Antibody recognition of a helix and loop on a DUF5655 protein

This site on a DUF5655 domain-containing protein from Bacteroidota posed a problem of mixed chemistry. Nonpolar side chains lay among charged ones and beside a loop with accessible backbone, so a binder had to cover a greasy surface while accommodating the polar groups around it.

The target sequence was: MVTKVEKHFKNKSENVRKIFDKLLEKVMGIGPVNVYAVKSAIFLKTSSSFLEIKVRKKFVEINFCLGREVNEFPVSKFQRLSKNRVAHTIHIDHPDEIDKQMITWLKEAYLLIN

The starting antibody Fv was: VH: DVQLQESGPSLVKPSQTLSLTCSVTGDSIIDGFWSWIRKFPGNRLEYMGYVDEMGKTNYNPSLKSRISITRDTSKNQYYLDLNSVTTEDTATYYCANYLSEYWGQGTLVTVSA VL: DIVLTQSPATLSVTPGNSVSLSCRASQSVYKVLHWYQQKSHESPRLLIKYASERASGIPSRFSGSGSGTDFTLSINSVETEDFGMYFCQQLLGQHTTFGGGTKLEIK

In silico complex, binder last:
Amino acid sequence: MVTKVEKHFKNKSENVRKIFDKLLEKVMGIGPVNVYAVKSAIFLKTSSSFLEIKVRKKFVEINFCLGREVNEFPVSKFQRLSKNRVAHTIHIDHPDEIDKQMITWLKEAYLLIN
Amino acid sequence: DVQLQESGPSLVKPSQTLSLTCSVTGDSIIDGFWSWIRKFPGNRLEYMGYVDEMGKTNYNPSLKSRISITRDTSKNQYYLDLNSVTTEDTATYYCANYLSEYWGQGTLVTVSA
Amino acid sequence: DIVLTQSPATLSVTPGNSVSLSCRASQSVYKVLHWYQQKSHESPRLLIKYASERASGIPSRFSGSGSGTDFTLSINSVETEDFGMYFCQQLLGQHTTFGGGTKLEIK
């Protein structure tokens, strides 16, 4: 069920808004995306969603699929969903943590569904 | 750094196809999304569409039956074809990268009998 | 389509004074909004990206603010070279759109 993105930021730190804005800016550098929100999460999508964004009180959790397993910082966990899809979780505490390595993974996730 | 330059005819007759070339230097077109934008008399800007890193296109719905954007990666060029033009297609045509950070100089195309 | 409404359509100003130009979106574009200046016979020039980030080489008298649906371009101490057209553009999704423009002219 679609909801407003703004509801995800109610009673959250200003830092998480900055993280979301930076994340959207960096993903826009990869290619066109739309923003779509449900009660549980915000998604960045093209024809389908490639990035799930969960806004917590002081940090942002992101989830995305790669075609391979990445077991290196800052990935906190991964789970194979199928032969070609491995879900990965990263926690972002500050906008500056969205670095070149993270953008490279997000581009892989973007290209996996396109 | 990145430079874009439009080329093509300045005059096109109604019902013909308007064809333009964008030559890109300073970056490879394989590594980005590349677009066409036009400005009508009266200063209205219209985003026409883009071609992505895989050669896949997306077009403004108002132009969908008439527009084609293609590319030649060996020449580092991409192209606009707009079919069945009318005088209402008279505009200055710009090539630009997807985020509209870099624009060509623009080329005025007049559609007239 | 996301409609961007710019106001005023024309703004007359004496050089040295400051102005604010408005861009309003029909639905939230978050901060995915760029501002451009276009002078006669020139291509558009990117001024502000992502609502508030000045593009490279743009004088500090230009600034942008806003998020969601309401955006402002501010020009402090307008100079004679600032006269011309100003456009906003939203880049969310596959179909980016432009505002109708504000003409900044000498009073």
């Amino acid at each position: 069920m679609v909801t407003k993105v703004e509801k995800h930021f109610k009673n959250k730190s200003e830092n998480v808004r900055k993280i979301f804005d930076k994340l959207l800016e960096k993903v826009m550098g990869i290619g066109p995306v739309n923003v779509y929100a449900v009660k549980s999460a915000i998604f960045l999508k093209t024809s389908s969603s490639f990035l799930e964004i969960k806004v917590r009180k002081k940090f942002v959790e992101i989830n995305f699929c790669l075609g391979r397993e990445v077991n290196e910082f800052p990935v906190s966990k991964f789970q194979r969903l199928s032969k070609n899809r491995v879900a990965h979780t990263i926690h972002i505490d500050h906008p500056d943590e969205i670095d070149k390595q993270m953008i490279t993974w997000l581009k892989e996730a973007y290209l996996l569904i396109n | 750094d990145v430079q874009l330059q439009e080329s093509g005819p300045s005059l096109v007759k109604p019902s013909q196809t308007l064809s333009l070339t964008c030559s890109v230097t300073g970056d490879s077109i394989i590594d980005g999304f590349w677009s066409w934008i036009r400005k009508f008399p009266g200063n209205r800007l219209e985003y026409m569409g883009y071609v992505d890193e895989m050669g896949k296109t997306n077009y403004n719905p108002s132009l969908k039956s008439r527009i084609s954007i293609t590319r030649d990666t060996s020449k580092n060029q991409y192209y606009l074809d707009l079919n069945s033009v009318t005088t209402e297609d008279t505009a200055t045509y710009y090539c630009a990268n997807y985020l509209s950070e870099y624009w060509g100089q623009g080329t005025l195309v007049t559609v007239s009998a | 389509d996301i409609v961007l409404t710019q106001s005023p359509a024309t703004l007359s100003v004496t050089p040295g004074n400051s102005v604010s130009l408005s861009c309003r979106a029909s639905q939230s574009v978050y901060k995915v909004l760029h501002w451009y200046q276009q002078k006669s016979h020139e291509s558009p020039r990117l001024l502000i990206k992502y609502a508030s980030e000045r593009a490279s080489g743009i004088p500090s008298r230009f600034s942008g603010s806003g998020s969601g649906t309401d955006f402002t371009l501010s020009i402090n101490s307008v100079e004679t070279e600032d006269f011309g057209m100003y456009f906003c553009q939203q880049l969310l999704g596959q179909h980016t759109t432009f505002g109708g423009g504000t003409k900044l002219e000498i009073k």

The prefixes H: and L: mark the antibody's heavy and light chains, and target residues have no prefix. Numbering runs sequentially along each chain rather than by an antibody scheme. All structures and outcomes were computed predictions, and none was confirmed by experiment.

At the start, the heavy chain covered M28 and the loop at G31 and P32, while the light chain lay along the helix from F20 to M28. Each variant was made from the best design so far and compared with it.

The first variant combined H:F33→I and H:Y98→G. Both rings had rested on G31 and P32, and H:Y98 also on M28. The pair came out far behind in the prediction and was dropped. No reliable pose emerged, so the loss of cover over the loop was only a plausible explanation.

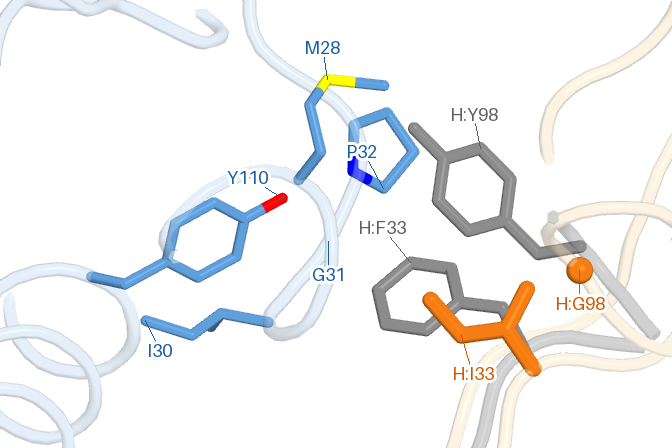
H:F33→I and H:Y98→G are laid onto the earlier pose near M28, G31 and P32, with old side chains gray, new ones orange and target residues blue. Dashes in these pictures mark polar contacts in a single prediction; the text counts only contacts that most of the models share.

H:Y50→F and H:Y98→F removed the hydroxyls from two tyrosines, the first touching P32 and the second M28, G31 and P32. This was predicted to destabilize the complex greatly. Both rings still met P32, and H:F98 held M28 but lost G31. So small a shift did not explain so large a penalty.

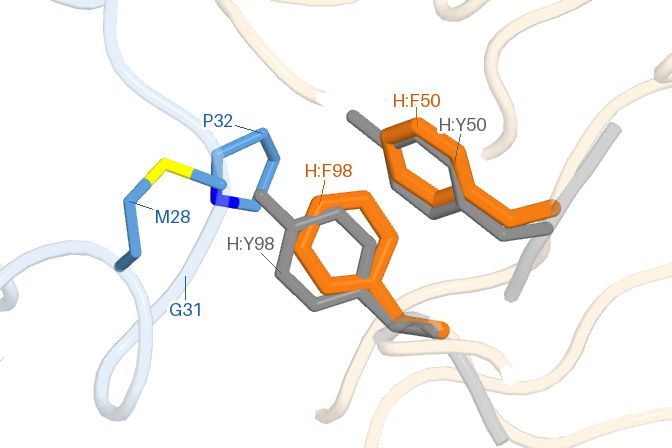
H:Y50→F and H:Y98→F are shown with M28, G31 and P32.

H:Y98→F, over the same three residues, was next paired with H:E53→D, which shortened a side chain that formed a salt bridge with K107. The combination was expected to hurt badly. H:D53 only grazed L111, and H:F98 again lost G31. The shorter acid probably could not reach the lysine and gained little in exchange.

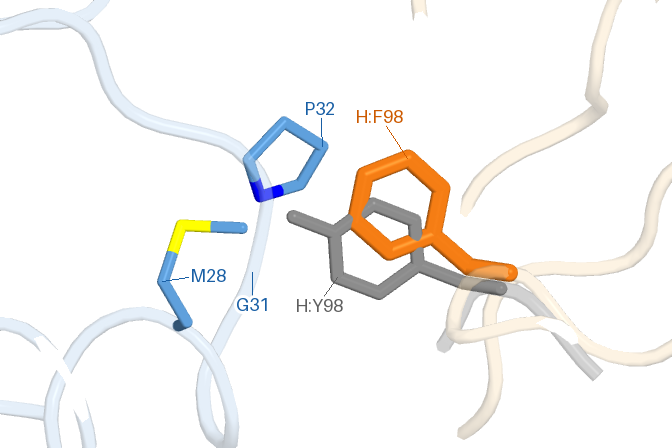
H:Y98→F is shown beside M28, G31 and P32.

Still on the starting design, H:F33→V reduced the side chain over G31 and P32, and H:E53→Y replaced the partner of K107. This variant came out ahead in the prediction, and both changes were kept. H:Y53 lay against I30, Y110 and L111 and hydrogen-bonded to the I30 backbone. H:V33 retained P32, although a backbone hydrogen bond between L:G93 and V33 disappeared. The tyrosine's broad contact may have outweighed the losses, but neither change was tested alone.

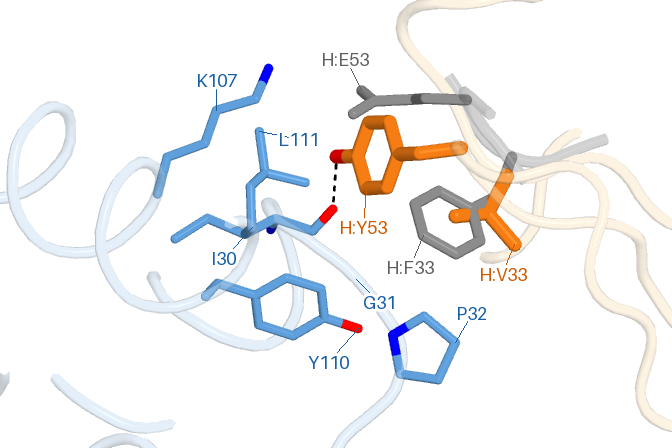
H:F33→V and H:E53→Y are shown with I30, P32, K107, Y110 and L111.

The next variant joined H:M54→N, at a residue that brushed N114, to H:Y98→F, whose tyrosine now touched M28 and P32. It was predicted to stabilize the complex and became the best design so far. H:N54 hydrogen-bonded to the N114 backbone, and H:F98 kept both contacts. L:Y50 gained a bond to the E25 backbone, and the L:G93 bond returned. The added hydrogen bonds plausibly contributed, and the H:Y98 hydroxyl appeared dispensable in this setting.

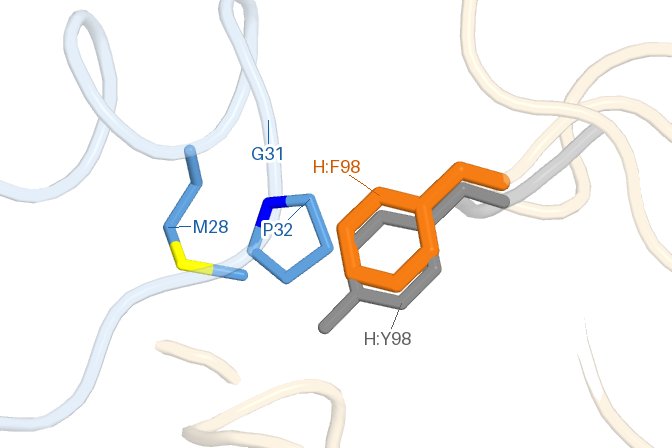
H:Y98→F is drawn against M28, G31 and P32.

H:F98→L replaced the ring on M28 and P32, while L:G93→F enlarged the glycine bonded to the V33 backbone. The variant fell far behind in the prediction. H:L98 touched G31 and P32 but not M28, and L:F93 lost the bond and scarcely reached N34. L:Y50 also left M28, and a salt bridge from L:E53 to K22 broke. Bulk in place of glycine may have kept the backbones apart.

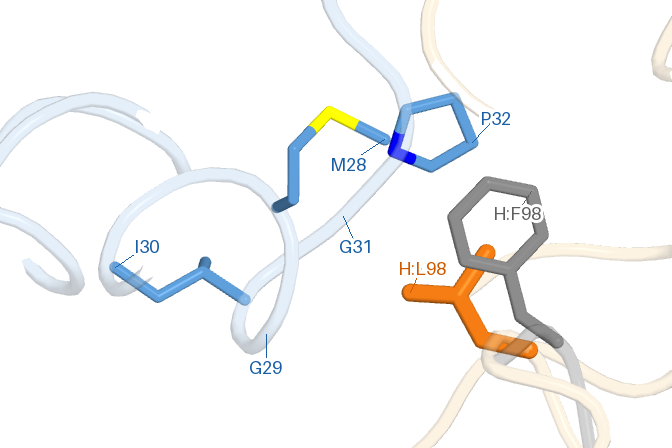
H:F98→L is shown along the target stretch from M28 to P32.

The same H:F98→L change was then combined with L:L91→D, at a leucine in marginal contact with M28. These changes were expected to hurt severely. The complex could not be modelled with confidence, though removing a ring and placing a charge near methionine could both have been costly.

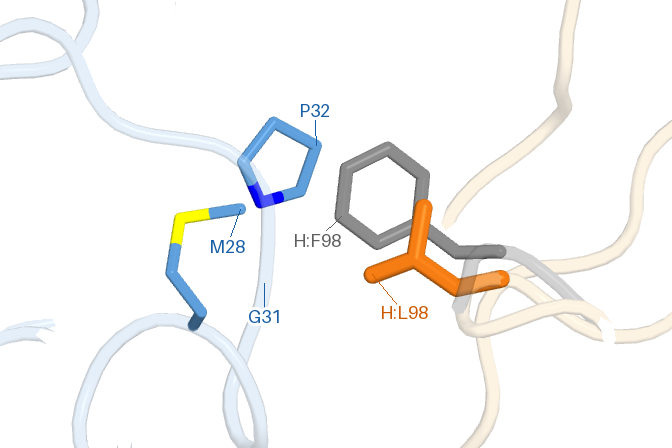
H:F98→L is laid onto the earlier pose beside M28, G31 and P32.

L:Y30→F altered a ring lying on V5, F20, L24 and V35, and L:Q94→K a residue at the edge of N34. The variant came out about level in the prediction and was not adopted. Both residues kept their contacts, and L:L92 gained one with V35. The hydroxyl and the peripheral glutamine apparently mattered little.

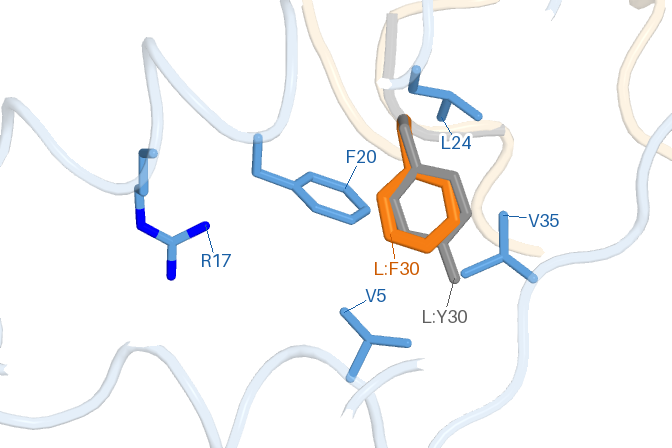
L:Y30→F is shown among V5, F20, L24 and V35.

H:Y50→R put a charge where tyrosine met P32, and H:L99→F enlarged a leucine on M28. Together they were predicted to destabilize the complex strongly. H:R50 still touched P32 and H:F99 reached both M28 and G29, while the salt bridge to K22 was lost. Arginine may have suited the proline poorly, or the new ring may have crowded the helix.

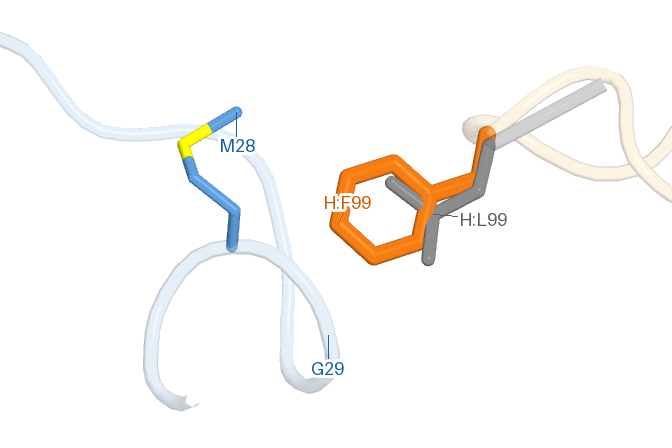
H:L99→F is shown with M28 and G29.

L:Y30→F, on the patch around V5 and L24, was tried again with L:V32→F, at a valine touching L24 and M28. This pair finished far behind in the prediction. L:F32 added E25, which also formed a salt bridge with L:K31, but L:F30 lost F20 and V35, and both H:F98 and H:L99 lost M28. Since L:Y30→F had been tolerated earlier, the likelier cause was L:F32 wedging its neighbors away.

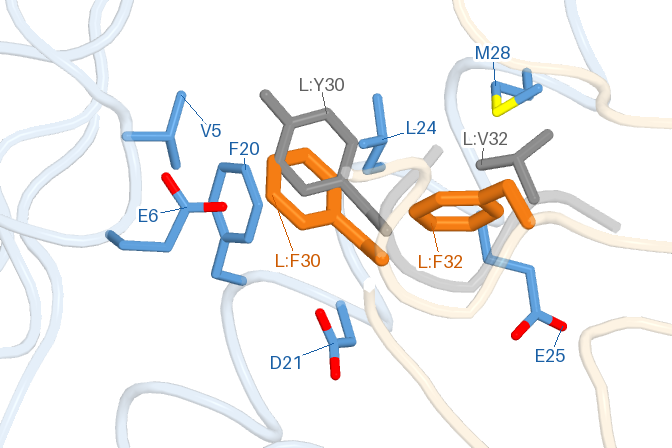
L:Y30→F and L:V32→F are shown with V5, F20, L24, E25 and M28.

Another variant coupled H:F98→L, over M28 and P32, with L:L91→K, at the fringe of M28. It was expected to hurt greatly. H:L98 shifted onto G29, G31 and P32, while L:K91 remained peripheral. Elsewhere, H:V33 lost P32, H:Y53 lost Y110 and H:L99 lost M28. All three variants with H:L98 had fared poorly, suggesting a need for the ring, although each carried a second change.

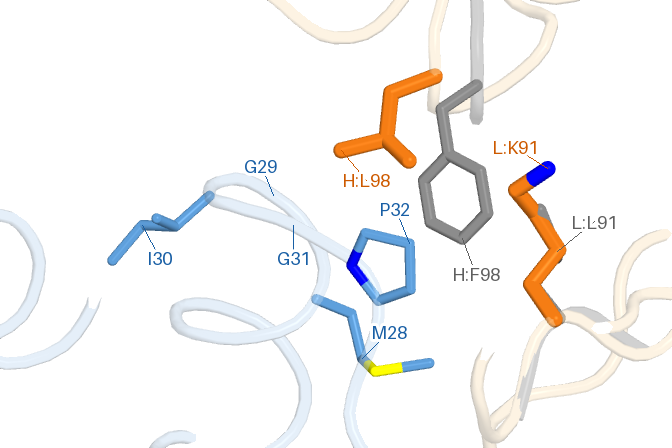
H:F98→L and L:L91→K are shown beside the stretch from M28 to P32.

L:Y50→H changed a tyrosine that touched E25 and M28 and bonded to the E25 backbone, while L:G93→V changed the backbone partner of V33. The prediction put this variant far behind. L:H50 kept only its packing against E25, and L:V93 merely skimmed N34. Both hydrogen bonds and the K22 salt bridge were gone. Again, a side chain in place of glycine seemed to obstruct close approach.

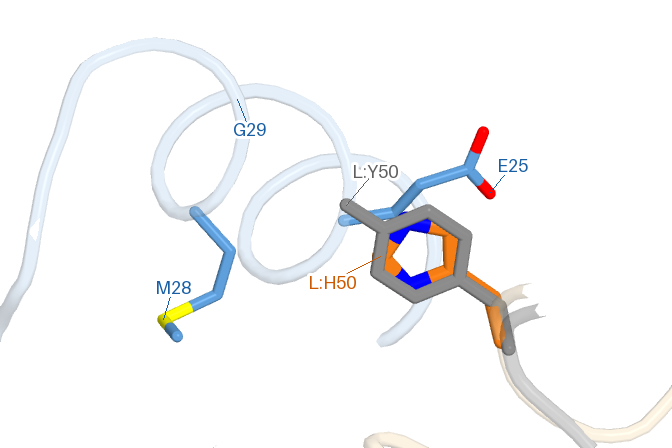
L:Y50→H is shown with E25, M28 and G29.

H:L99→Q made a contact with M28 polar, and L:Y50→I replaced the ring on E25 and M28. The changes were expected to hurt and were discarded. H:Q99 hydrogen-bonded to the backbone of M28 and G29, and L:I50 kept its packing but lost the E25 bond. H:F98 left M28, and L:Y30 slid from V35 toward E6 and D21. The new bonds probably did not repay the lost nonpolar contact.

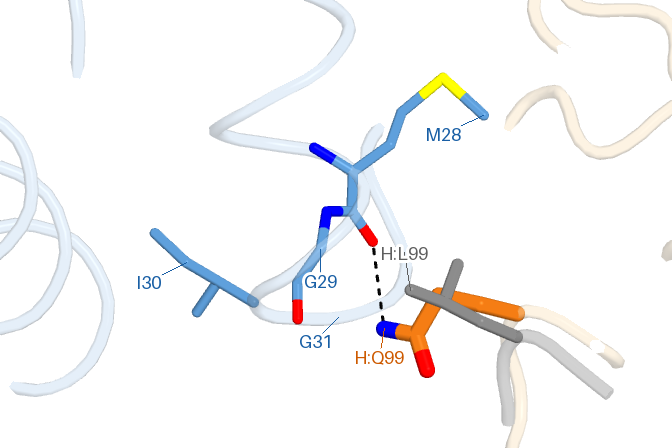
H:L99→Q is shown near M28, G29, I30 and G31.

H:L99→P and L:V32→L altered two residues on M28, the second of which also touched L24. They were predicted to stabilize the complex, and both were carried forward. Each kept the same partners, while L:Y50 lost its bond to E25, so the contacts alone did not explain the gain. Proline may have stiffened the heavy-chain loop, or leucine may have filled the space more snugly.

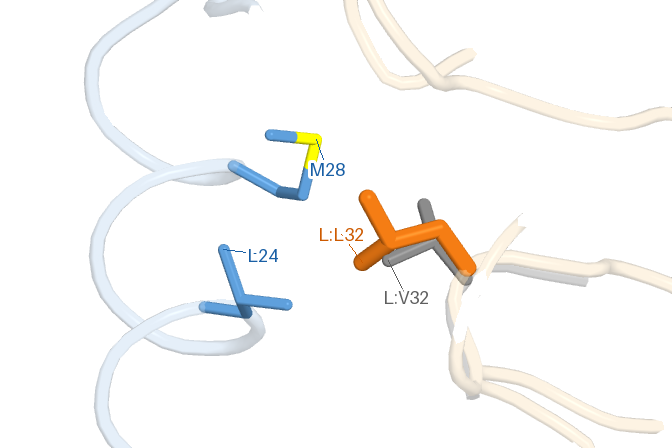
L:V32→L is shown against L24 and M28.

H:Y50→L removed a ring from P32, and L:L92→F introduced one where leucine touched V35. The variant came out far behind in the prediction. Both contacts persisted and H:D52 bonded to N114, but L:Y30 lost V35, H:P99 lost M28 and the L:G93 bond broke. The bulkier L:F92 may have displaced its neighbors.

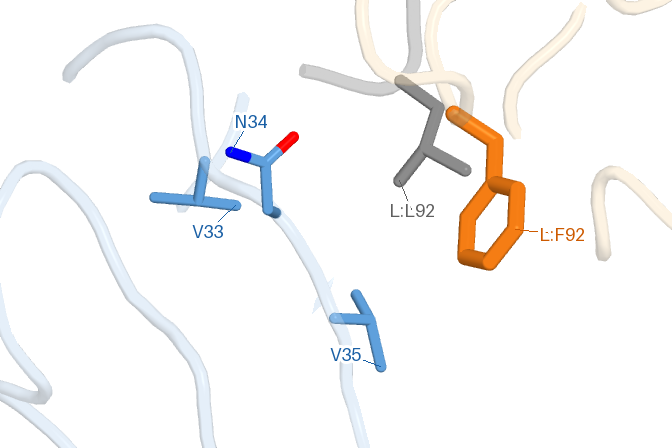
L:L92→F is shown with V33, N34 and V35.

H:Y50→H placed a smaller ring at P32, and L:L32→T a smaller, more polar residue at L24 and M28. The pair was predicted to make little difference and was not kept. H:H50 only brushed P32, L:T32 held both partners, and L:L91 gained M28 as H:P99 lost it. Local repacking may have absorbed the changes.

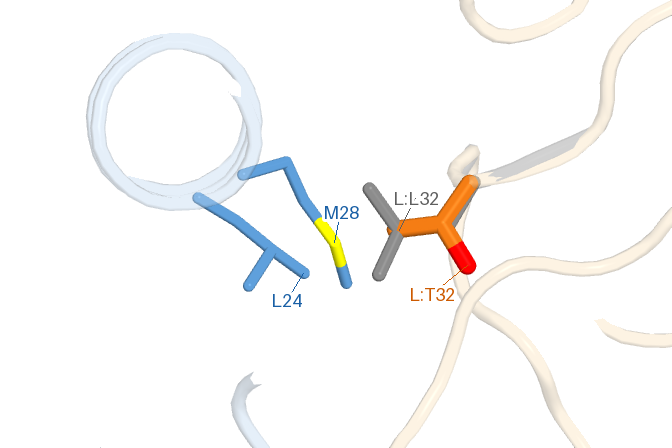
L:L32→T is shown beside L24 and M28.

The best design overall carried H:F33→V, H:E53→Y, H:M54→N, H:Y98→F, H:L99→P and L:V32→L. It came out far ahead of the start in the prediction, with a confidently modelled interface.

Its sequence was: VH: DVQLQESGPSLVKPSQTLSLTCSVTGDSIIDGVWSWIRKFPGNRLEYMGYVDYNGKTNYNPSLKSRISITRDTSKNQYYLDLNSVTTEDTATYYCANFPSEYWGQGTLVTVSA VL: DIVLTQSPATLSVTPGNSVSLSCRASQSVYKLLHWYQQKSHESPRLLIKYASERASGIPSRFSGSGSGTDFTLSINSVETEDFGMYFCQQLLGQHTTFGGGTKLEIK

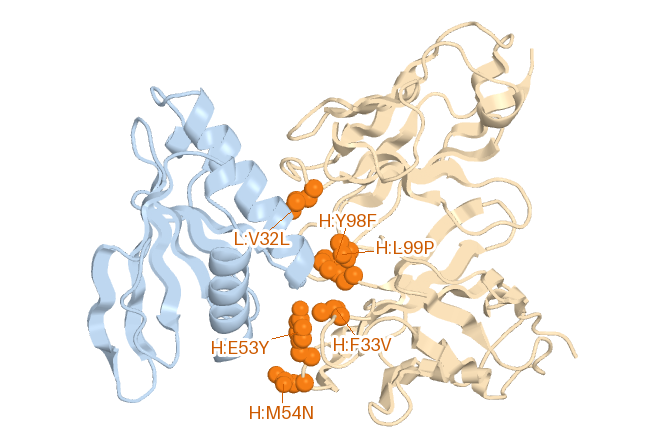
The whole final complex is shown with the target pale blue, the binder pale orange and side chains that differ from the start as orange spheres.

For this target, the predictions favored close nonpolar cover of L24, M28 and P32, edged by hydrogen bonds to the target backbone. Because changes came in pairs, preferences at single positions remained inferences. In the heavy chain, the favored pattern was an aromatic ring at H:98 spanning M28 and the loop, with compact H:V33 and H:P99 nearby. At the rim, H:Y53 reached I30, Y110 and L111, and polar H:N54 met N114. In the light chain, it was aromatic rings at L:30 and L:50, medium-sized side chains at L:32 and L:92, and glycine at L:93 against the V33 backbone.

The predictions disfavored variants that removed the ring at H:98 or L:50, put a charge at L:91, gave L:93 a side chain, or placed phenylalanine at L:32, L:92 or H:99. At H:50, histidine was tolerated in place of tyrosine, whereas variants with phenylalanine, leucine or arginine fell far behind. New contacts generally did not help when neighboring residues were pulled off M28 or V35.